# Designing a minibinder against a MerR regulator

The target is a DNA-binding transcriptional MerR regulator from Actinomycetes.

Target sequence: MARPSASFTIGQVAQRTGLSVHTLRFYEKEGLFATEVRRIRGNRVYGEKDLDWLHLCTRLRASGMPLTAIREYAALVKEGPTTLPARLALLHTHQQRIVSQIEELSSCSALIARKVALYEEQLAVGGDDPLLPSESRPGTTPASPPS

Starting binder: MKPFEGWTPEEAERHLRAMRQAKADGDDLEFKLLAVQAGMGDSDDDDDFEAAYDAVDEYMRRQAQ

Structure prediction before any mutation:
């Protein structure tokens, strides 16, 4: 037995997706929907597939996909299954950006971990400021004042 | 109708930083979305959005000194 399909007003879509009515109108105007938004008596009407699409868009944006890339993705989906290779290429590009961001954050995390360890050691033994070490000291001879 | 109506100053400043970043990146579509979210109108003219952003950004900078 098939589940009944629901239709939604723009206000109901906003409530369910967390997007404002203004954002939904902007998405329609800029071609960010994968299907043409229907109107009945001048009012926008959405289906379950539109909600699924908007949830996907929200996840893609949250992971850093630019709106221009999402717009291109929407156009490819609208064109039909012949565009599957192009959709894959677009998503691979985004995946590569995510991997690069993870690598950058990992590098920053390692640097911060080293800094934390230095400050923890300094606090334990009362050493020099790691960022502002004392004036240069001769390594071998403490014969004269520093200069 | 007014930009940032009902927003806290902290929310508005965070949003303006995002708008500055979108402008610096040349991300026009993101800039327009952020403008729409901030209540800077539904104008199709990009100059209208930039003028509204510039005016609010200048006002906020003057308040911070």
């Amino acid at each position: 037995m098939a589940r009944p399909s629901a239709s939604f007003t723009i206000g109901q879509v906003a409530q369910r997706t967390g997007l404002s009515v203004h954002t939904l109108r902007f998405y329609e105007k800029e071609g960010l929907f994968a299907t043409e938004v229907r109107r009945i008596r001048g009012n926008r009407v959405y289906g379950e597939k539109d909600l699924d699409w908007l949830h996907l868009c929200t996840r893609l944006r949250a992971s850093g996909m630019p709106l221009t890339a999402i717009r291109e993705y929407a156009a490819l989906v609208k064109e039909g299954p012949t565009t599957l290779p192009a959709r894959l290429a677009l998503l691979h590009t985004h995946q590569q950006r995510i991997v690069s961001q993870i690598e950058e954050l990992s590098s920053c995390s390692a640097l911060i971990a080293r800094k934390v360890a230095l400050y923890e050691e300094q606090l334990a033994v009362g050493g020099d400021d790691p960022l502002l070490p004392s004036e240069s000291r001769p390594g071998t001879t403490p014969a004269s004042p520093p200069s | 109708m007014k930009p940032f109506e009902g927003w806290t100053p902290e929310e508005a400043e965070r949003h303006l930083r995002a708008m500055r970043q979108a402008k610096a990146d040349g991300d026009d579509l993101e800039f327009k979305l952020l403008a729409v979210q901030a209540g800077m109108g539904d104008s199709d003219d990009d100059d209208d959005f930039e003028a509204a952003y510039d005016a609010v950004d200048e006002y906020m900078r003057r308040q911070a000194q």

Every structure and binding effect described here is a computational prediction, and none was measured in the lab.

Round 1. The swaps are p.Glu30Lys + p.Leu33Asn, both in the binder's second helix. In the starting design, our baseline, Glu30 forms a salt bridge with target Arg61, and Leu33 rests against target Thr23, Phe26, Tyr27 and Leu67. The variant ranks far worse, with no reliable binding pose. Lysine would put a positive charge beside an arginine, and asparagine a polar amide in a largely hydrophobic patch, so either could be responsible.

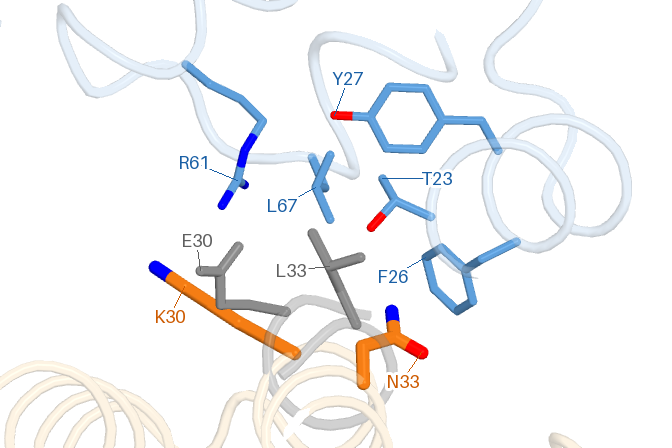
The swaps p.Glu30Lys + p.Leu33Asn, overlaid on the baseline pose, with old side chains in gray, new ones in orange, and target Thr23, Phe26, Tyr27, Arg61 and Leu67 in blue. The close-ups each come from a single predicted structure, whose polar contacts are dashed; the description keeps to bonds found in a majority of the models.

Round 2. Next comes p.Leu29Phe + p.Lys32Glu. Binder Leu29 nestles among target Phe26, Glu30, Leu67 and Thr68, while Lys32 lies against Phe26. The modelled interface deteriorates sharply, and the binder cannot be placed with confidence. A rigid ring may be too bulky for the leucine's space, and the new glutamate may be repelled by target Glu30.

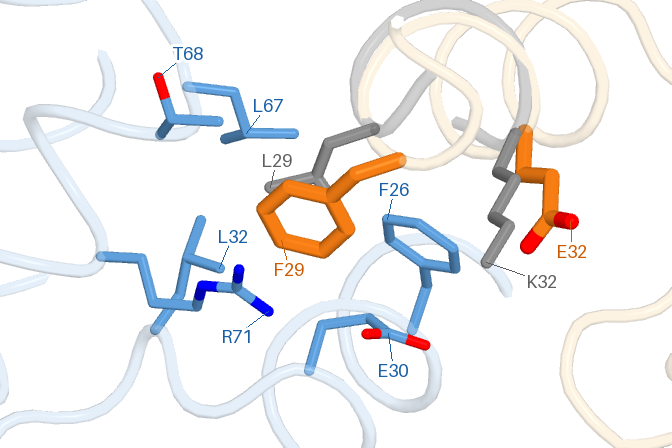
The swaps p.Leu29Phe + p.Lys32Glu, with target Phe26, Glu30, Leu67 and Thr68.

Round 3. With p.Leu29Phe + p.Leu33Gln, both binder leucines that touch target Phe26 and Leu67 change together. Predicted affinity is much lower, and no dependable pose emerges. Enlarging one side chain while making the other polar plausibly disrupts the hydrophobic patch they share.

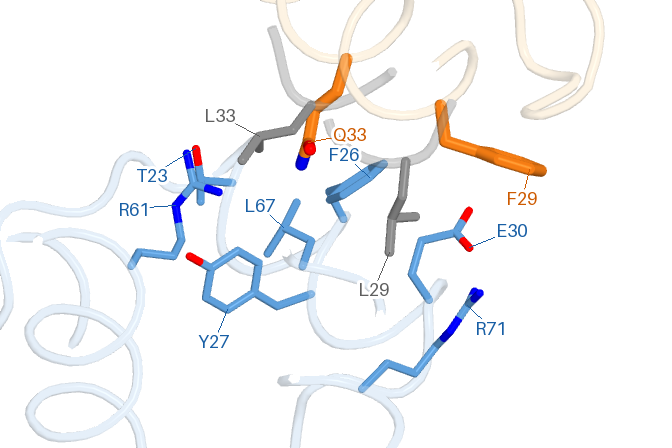
The swaps p.Leu29Phe + p.Leu33Gln, overlaid on the baseline pose beside target Phe26, Tyr27 and Leu67.

Round 4. The pair p.Leu33Met + p.Asp42Ala replaces the leucine on target Thr23, Phe26, Tyr27 and Leu67, plus a loop aspartate that grazes target His22 and Lys29. This design underperforms in silico. Met33 keeps Phe26 and Leu67 and reaches Arg61, but loses Thr23 and Tyr27; Ala42 makes no lasting contact. Methionine is hydrophobic, yet its flexible, unbranched chain may fill the site less snugly.

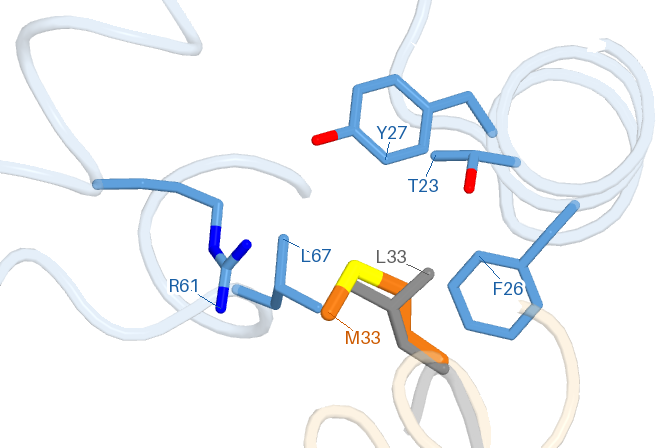
The swap p.Leu33Met, with target Thr23, Phe26, Tyr27, Arg61 and Leu67.

Round 5. In p.Glu30Gln + p.Lys32Asp, the binder's Glu30 is the partner of target Arg61, and its Lys32 leans on target Phe26. The combination is expected to hurt badly and yields no trustworthy pose. Glutamine lacks the charge for a salt bridge, while aspartate is short, negative and a poor helix former. Their effects cannot be separated here.

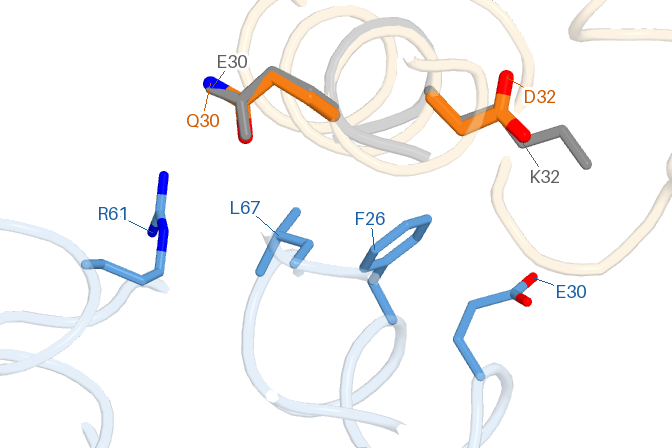
The swaps p.Glu30Gln + p.Lys32Asp, with target Phe26, Glu30 and Arg61.

Round 6. The swaps p.Leu33Gln + p.Asp44Pro involve the leucine beside target Phe26 and Tyr27 and a loop aspartate that pairs with target Lys29. The result ranks far below the baseline, and its placement is uncertain. Glutamine probably suits the hydrophobic site poorly, though proline also removes a charge and constrains the loop.

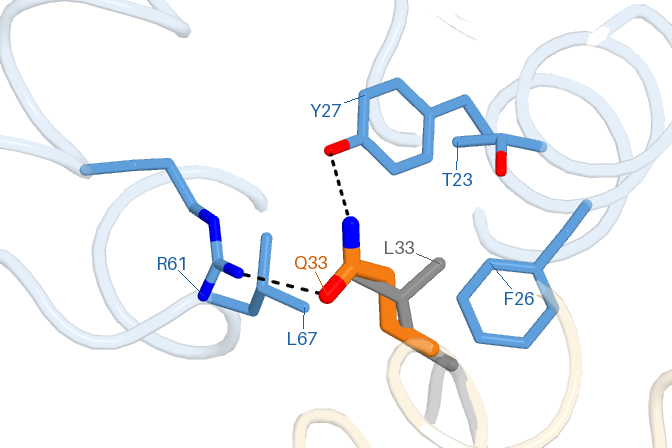
The swap p.Leu33Gln, with target Thr23, Phe26, Tyr27 and Leu67.

Round 7. Here p.Leu29Ile + p.Leu33Ser changes the two leucines covering target Phe26 and Leu67. Predicted affinity is far lower, with no convincing pose. Isoleucine stays hydrophobic but branches closer to the backbone, and serine is small and polar. Lost packing at position 33 is a likely cause, so this says little about isoleucine alone.

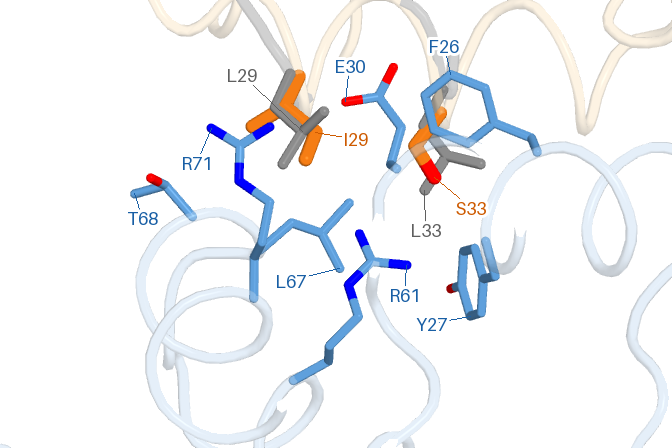
The swaps p.Leu29Ile + p.Leu33Ser, with target Phe26, Tyr27, Leu67 and Thr68.

Round 8. The pair p.Leu33Val + p.Ser43Ala alters the leucine spanning target Thr23, Phe26, Tyr27 and Leu67, and a loop serine that brushes target Lys29. It ranks worse. Val33 retains all of those partners except Thr23. Ala43 meets Phe26 and hydrogen bonds through its backbone to Lys29, while binder Gln37 gains contact with target Leu19 and hydrogen bonds to the Gly18 and Ser20 backbones. These additions apparently fail to offset a shorter side chain at 33.

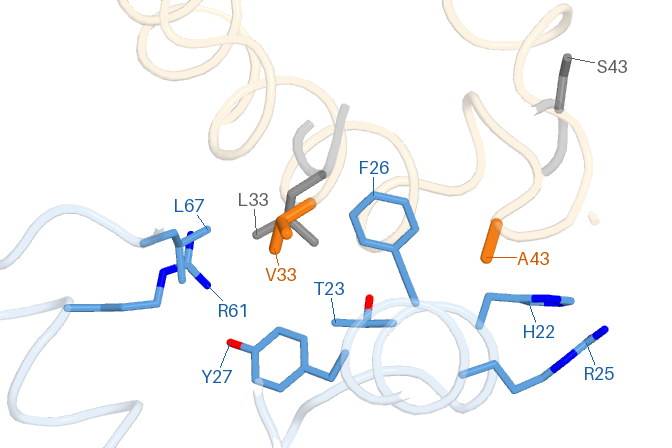
The swaps p.Leu33Val + p.Ser43Ala, with target His22, Thr23, Phe26, Tyr27 and Leu67.

Round 9. Now comes p.Leu29Tyr + p.Val36Pro. Binder Leu29 touches target Phe26, Glu30, Leu67 and Thr68, and Val36 touches His22 and Phe26. The variant underperforms heavily in silico and has no well-defined pose. Tyrosine may crowd the site, and proline, lacking a backbone amide hydrogen, may distort the helix that carries these contacts.

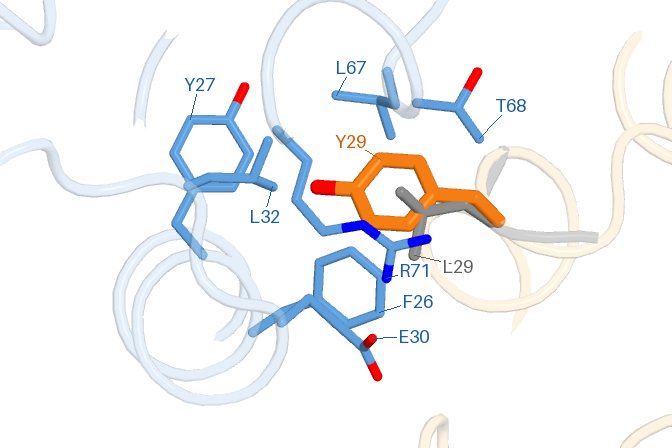
The swap p.Leu29Tyr, overlaid on the baseline pose near target Phe26, Glu30, Leu67 and Thr68.

Round 10. The swaps p.Gly39Met + p.Ala55Glu fall in the binder's second and third helices, at residues with no stable target contact. The modelled interface improves, and this design becomes the baseline. Neither new side chain engages the target, but the pose shifts. Binder Asp27 now touches target Pro66 and hydrogen bonds to the Leu67 backbone, and binder Lys32 forms a salt bridge with target Glu30. Meanwhile Leu33 leaves target Tyr27, and Val36 leaves His22. Replacing a flexible glycine may steady the helix, although neither swap can be credited alone.

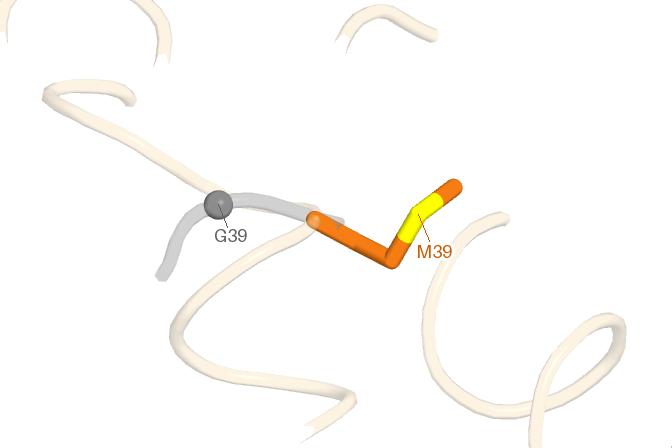
The swap p.Gly39Met, with no target residue near enough to be drawn.

Round 11. On this baseline, p.Leu29Gln + p.Phe49Met changes a leucine touching target Phe26, Glu30, Leu67, Thr68 and Arg71, and a third-helix phenylalanine lying across target His22, Arg25, Phe26 and Lys29. Predicted affinity is substantially lower. Gln29 hydrogen bonds to target Glu30 and, through its backbone, to Thr68, and binder Asp27 also gains bonds to Thr68. However, Met49 reaches only Arg25, and positions 29, 36 and 49 all lose Phe26. The new polar contacts seem a poor trade for covering that ring.

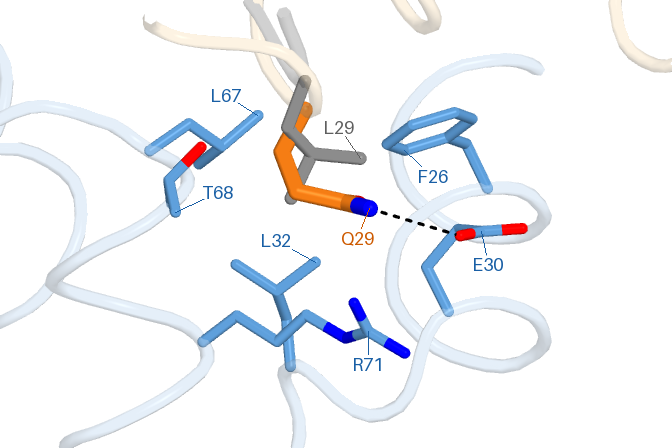
The swap p.Leu29Gln, with target Phe26, Glu30, Leu67, Thr68 and Arg71.

Round 12. The pair p.Phe49Ser + p.Tyr53Trp changes two third-helix aromatics. Phe49 covers target His22, Arg25, Phe26 and Lys29; Tyr53 touches target Phe26, Lys29 and Glu30, hydrogen bonding to the last. The design ranks much worse. Ser49 only skims His22 and Arg25, and Trp53 touches Arg25, Phe26 and Lys29 but loses Glu30. Binder Val36 also loses Phe26, and the salt bridge from binder Glu50 to target Lys29 disappears. A larger ring at 53 probably cannot replace both the missing phenyl group and the tyrosine hydroxyl.

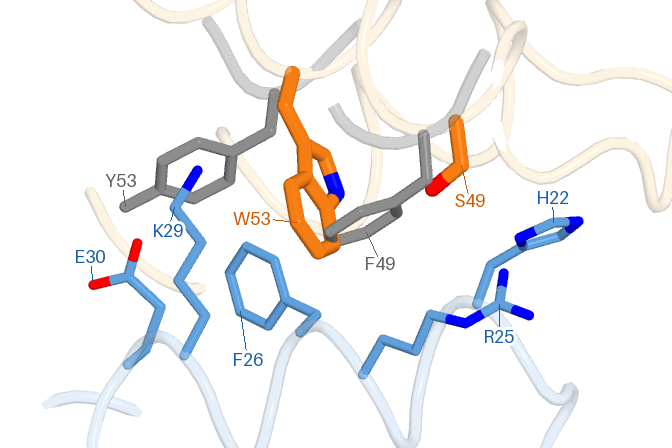
The swaps p.Phe49Ser + p.Tyr53Trp, with target His22, Arg25, Phe26, Lys29 and Glu30.

Round 13. Next is p.Leu33His + p.Phe49Ile. Binder Leu33 now sits on target Thr23, Phe26 and Leu67, and Phe49 on His22, Arg25, Phe26 and Lys29. The modelled interface deteriorates markedly. His33 keeps Phe26 and Leu67 and hydrogen bonds to Thr23, but Ile49 retains only Arg25. Binder Val36 loses Phe26, while Gln37 and Tyr53 lose their hydrogen bonds to target Thr23 and Glu30. Position 49 seems to need a broad ring as well as hydrophobicity, though the polar histidine may share the blame.

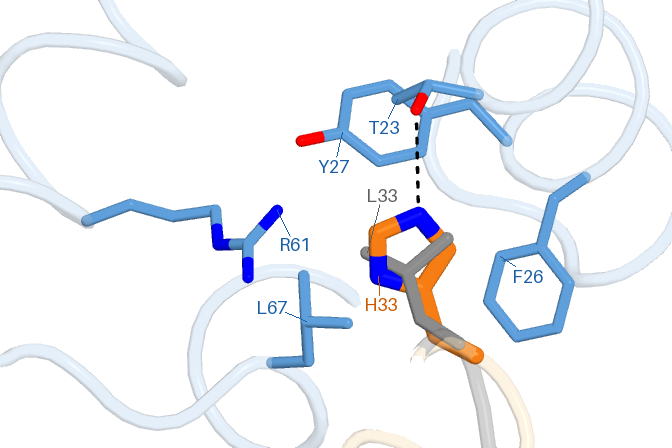
The swap p.Leu33His, with target Thr23, Phe26, Tyr27 and Leu67.

Round 14. In p.Leu33Ala + p.Ser43Asp, the leucine starts out against target Thr23, Phe26 and Leu67, and the loop serine just reaches His22. These swaps are expected to hurt considerably. Ala33 touches only Phe26, and Asp43 has no persistent partner. The pose shifts: binder Val36 and the Gly41 backbone engage target His22, while Asp27 loses target Pro66 and Leu67, and Leu29 loses Arg71. Alanine may be too small to anchor the helix in place.

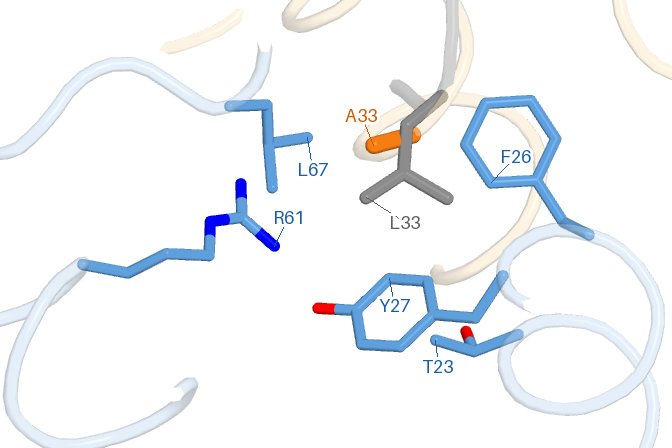
The swap p.Leu33Ala, with target Thr23, Phe26, Tyr27 and Leu67.

Round 15. The swaps are p.Asp27Asn + p.Asp48Glu. Asp27, in a binder loop, touches target Pro66 and hydrogen bonds to the Leu67 backbone, whereas Asp48 in the third helix has no steady partner. The variant outperforms the baseline in silico and replaces it. Asn27 only grazes Pro66, Glu48 remains unengaged, and binder Asp44 gains contact with target Val21. The contacts do not readily explain the gain; glutamate's greater preference for helices is one possibility.

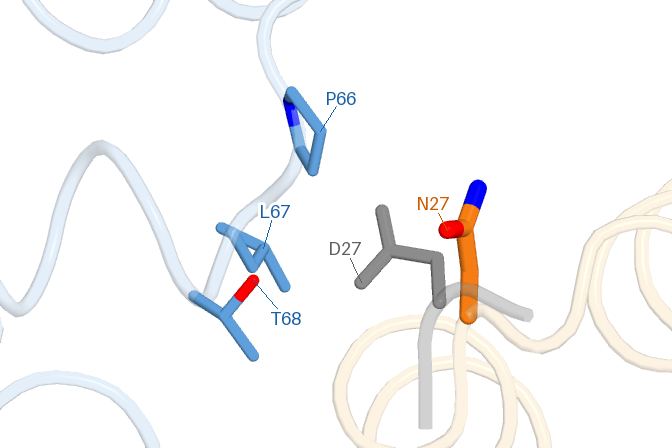
The swap p.Asp27Asn, with target Pro66, Leu67 and Thr68.

Round 16. The pair p.Leu33Ala + p.Val36Thr changes the leucine on target Thr23, Phe26 and Leu67 and the valine on Phe26. Predicted affinity is far lower. Ala33 keeps only Phe26, Thr36 hardly reaches it, and binder Asp46 stops packing against target Arg25. Shrinking one side chain and adding a hydroxyl to the other probably weakens the hydrophobic face of the helix.

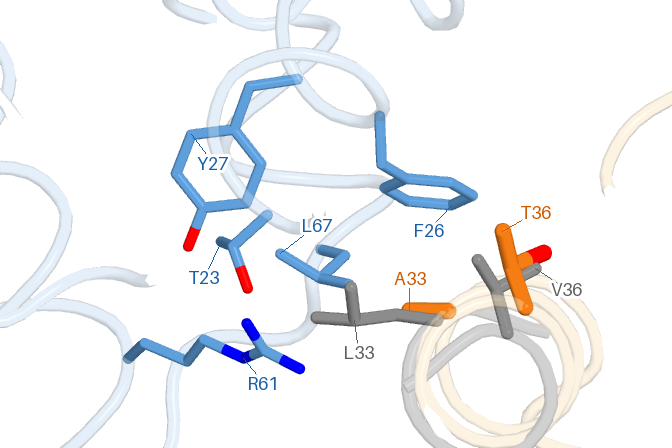
The swaps p.Leu33Ala + p.Val36Thr, with target Thr23, Phe26 and Leu67.

The best design overall is the round 15 baseline, carrying p.Asp27Asn + p.Gly39Met + p.Asp48Glu + p.Ala55Glu. It ranks far better than the starting binder, and its predicted interface is confident.

Final binder: MKPFEGWTPEEAERHLRAMRQAKADGNDLEFKLLAVQAMMGDSDDDDEFEAAYDEVDEYMRRQAQ

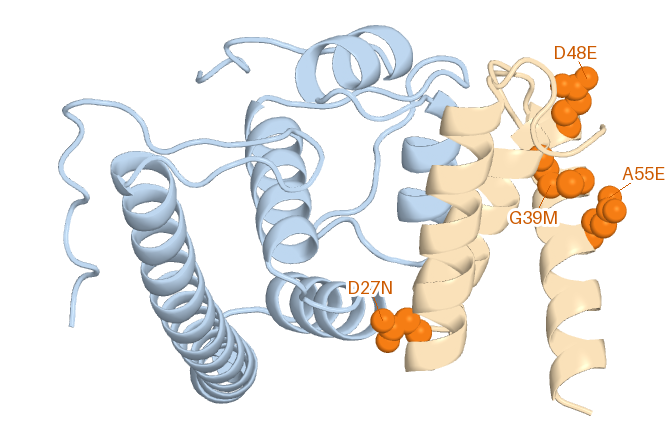
The final complex, with the target in pale blue, the binder in pale orange, and side chains that differ from the start as orange spheres.

The predictions favor a binder that surrounds target Phe26. From the second helix, Leu29 and Leu33 cover both Phe26 and Leu67, supported by Val36 and the hydrocarbon stem of Lys32. Leucine looks best suited to positions 29 and 33, and variants with methionine or valine at 33 lose less than those with polar or tiny residues. From the third helix, the predictions favor phenylalanine at 49, spread across target His22, Arg25, Phe26 and Lys29, and tyrosine at 53, whose hydroxyl can reach target Glu30.

Around this core, the favored design has complementary charges: binder Glu30 pairs with target Arg61, Lys32 with target Glu30, Asp46 with target Arg25, and Glu50 with target Arg25 and Lys29. Binder Gln37 hydrogen bonds to target Thr23, while Gln37, Met40 and the Ser43 backbone engage His22.

The predictions argue against bulky rings or glutamine at 29, small or polar residues at 33, proline or threonine at 36, losing the ring at 49, and removing or reversing the charges at 30 and 32. Every swap was tested in a pair, so these preferences remain inferences. Both gains came from leaving the core side chains intact and changing positions at the edge of the interface or away from it.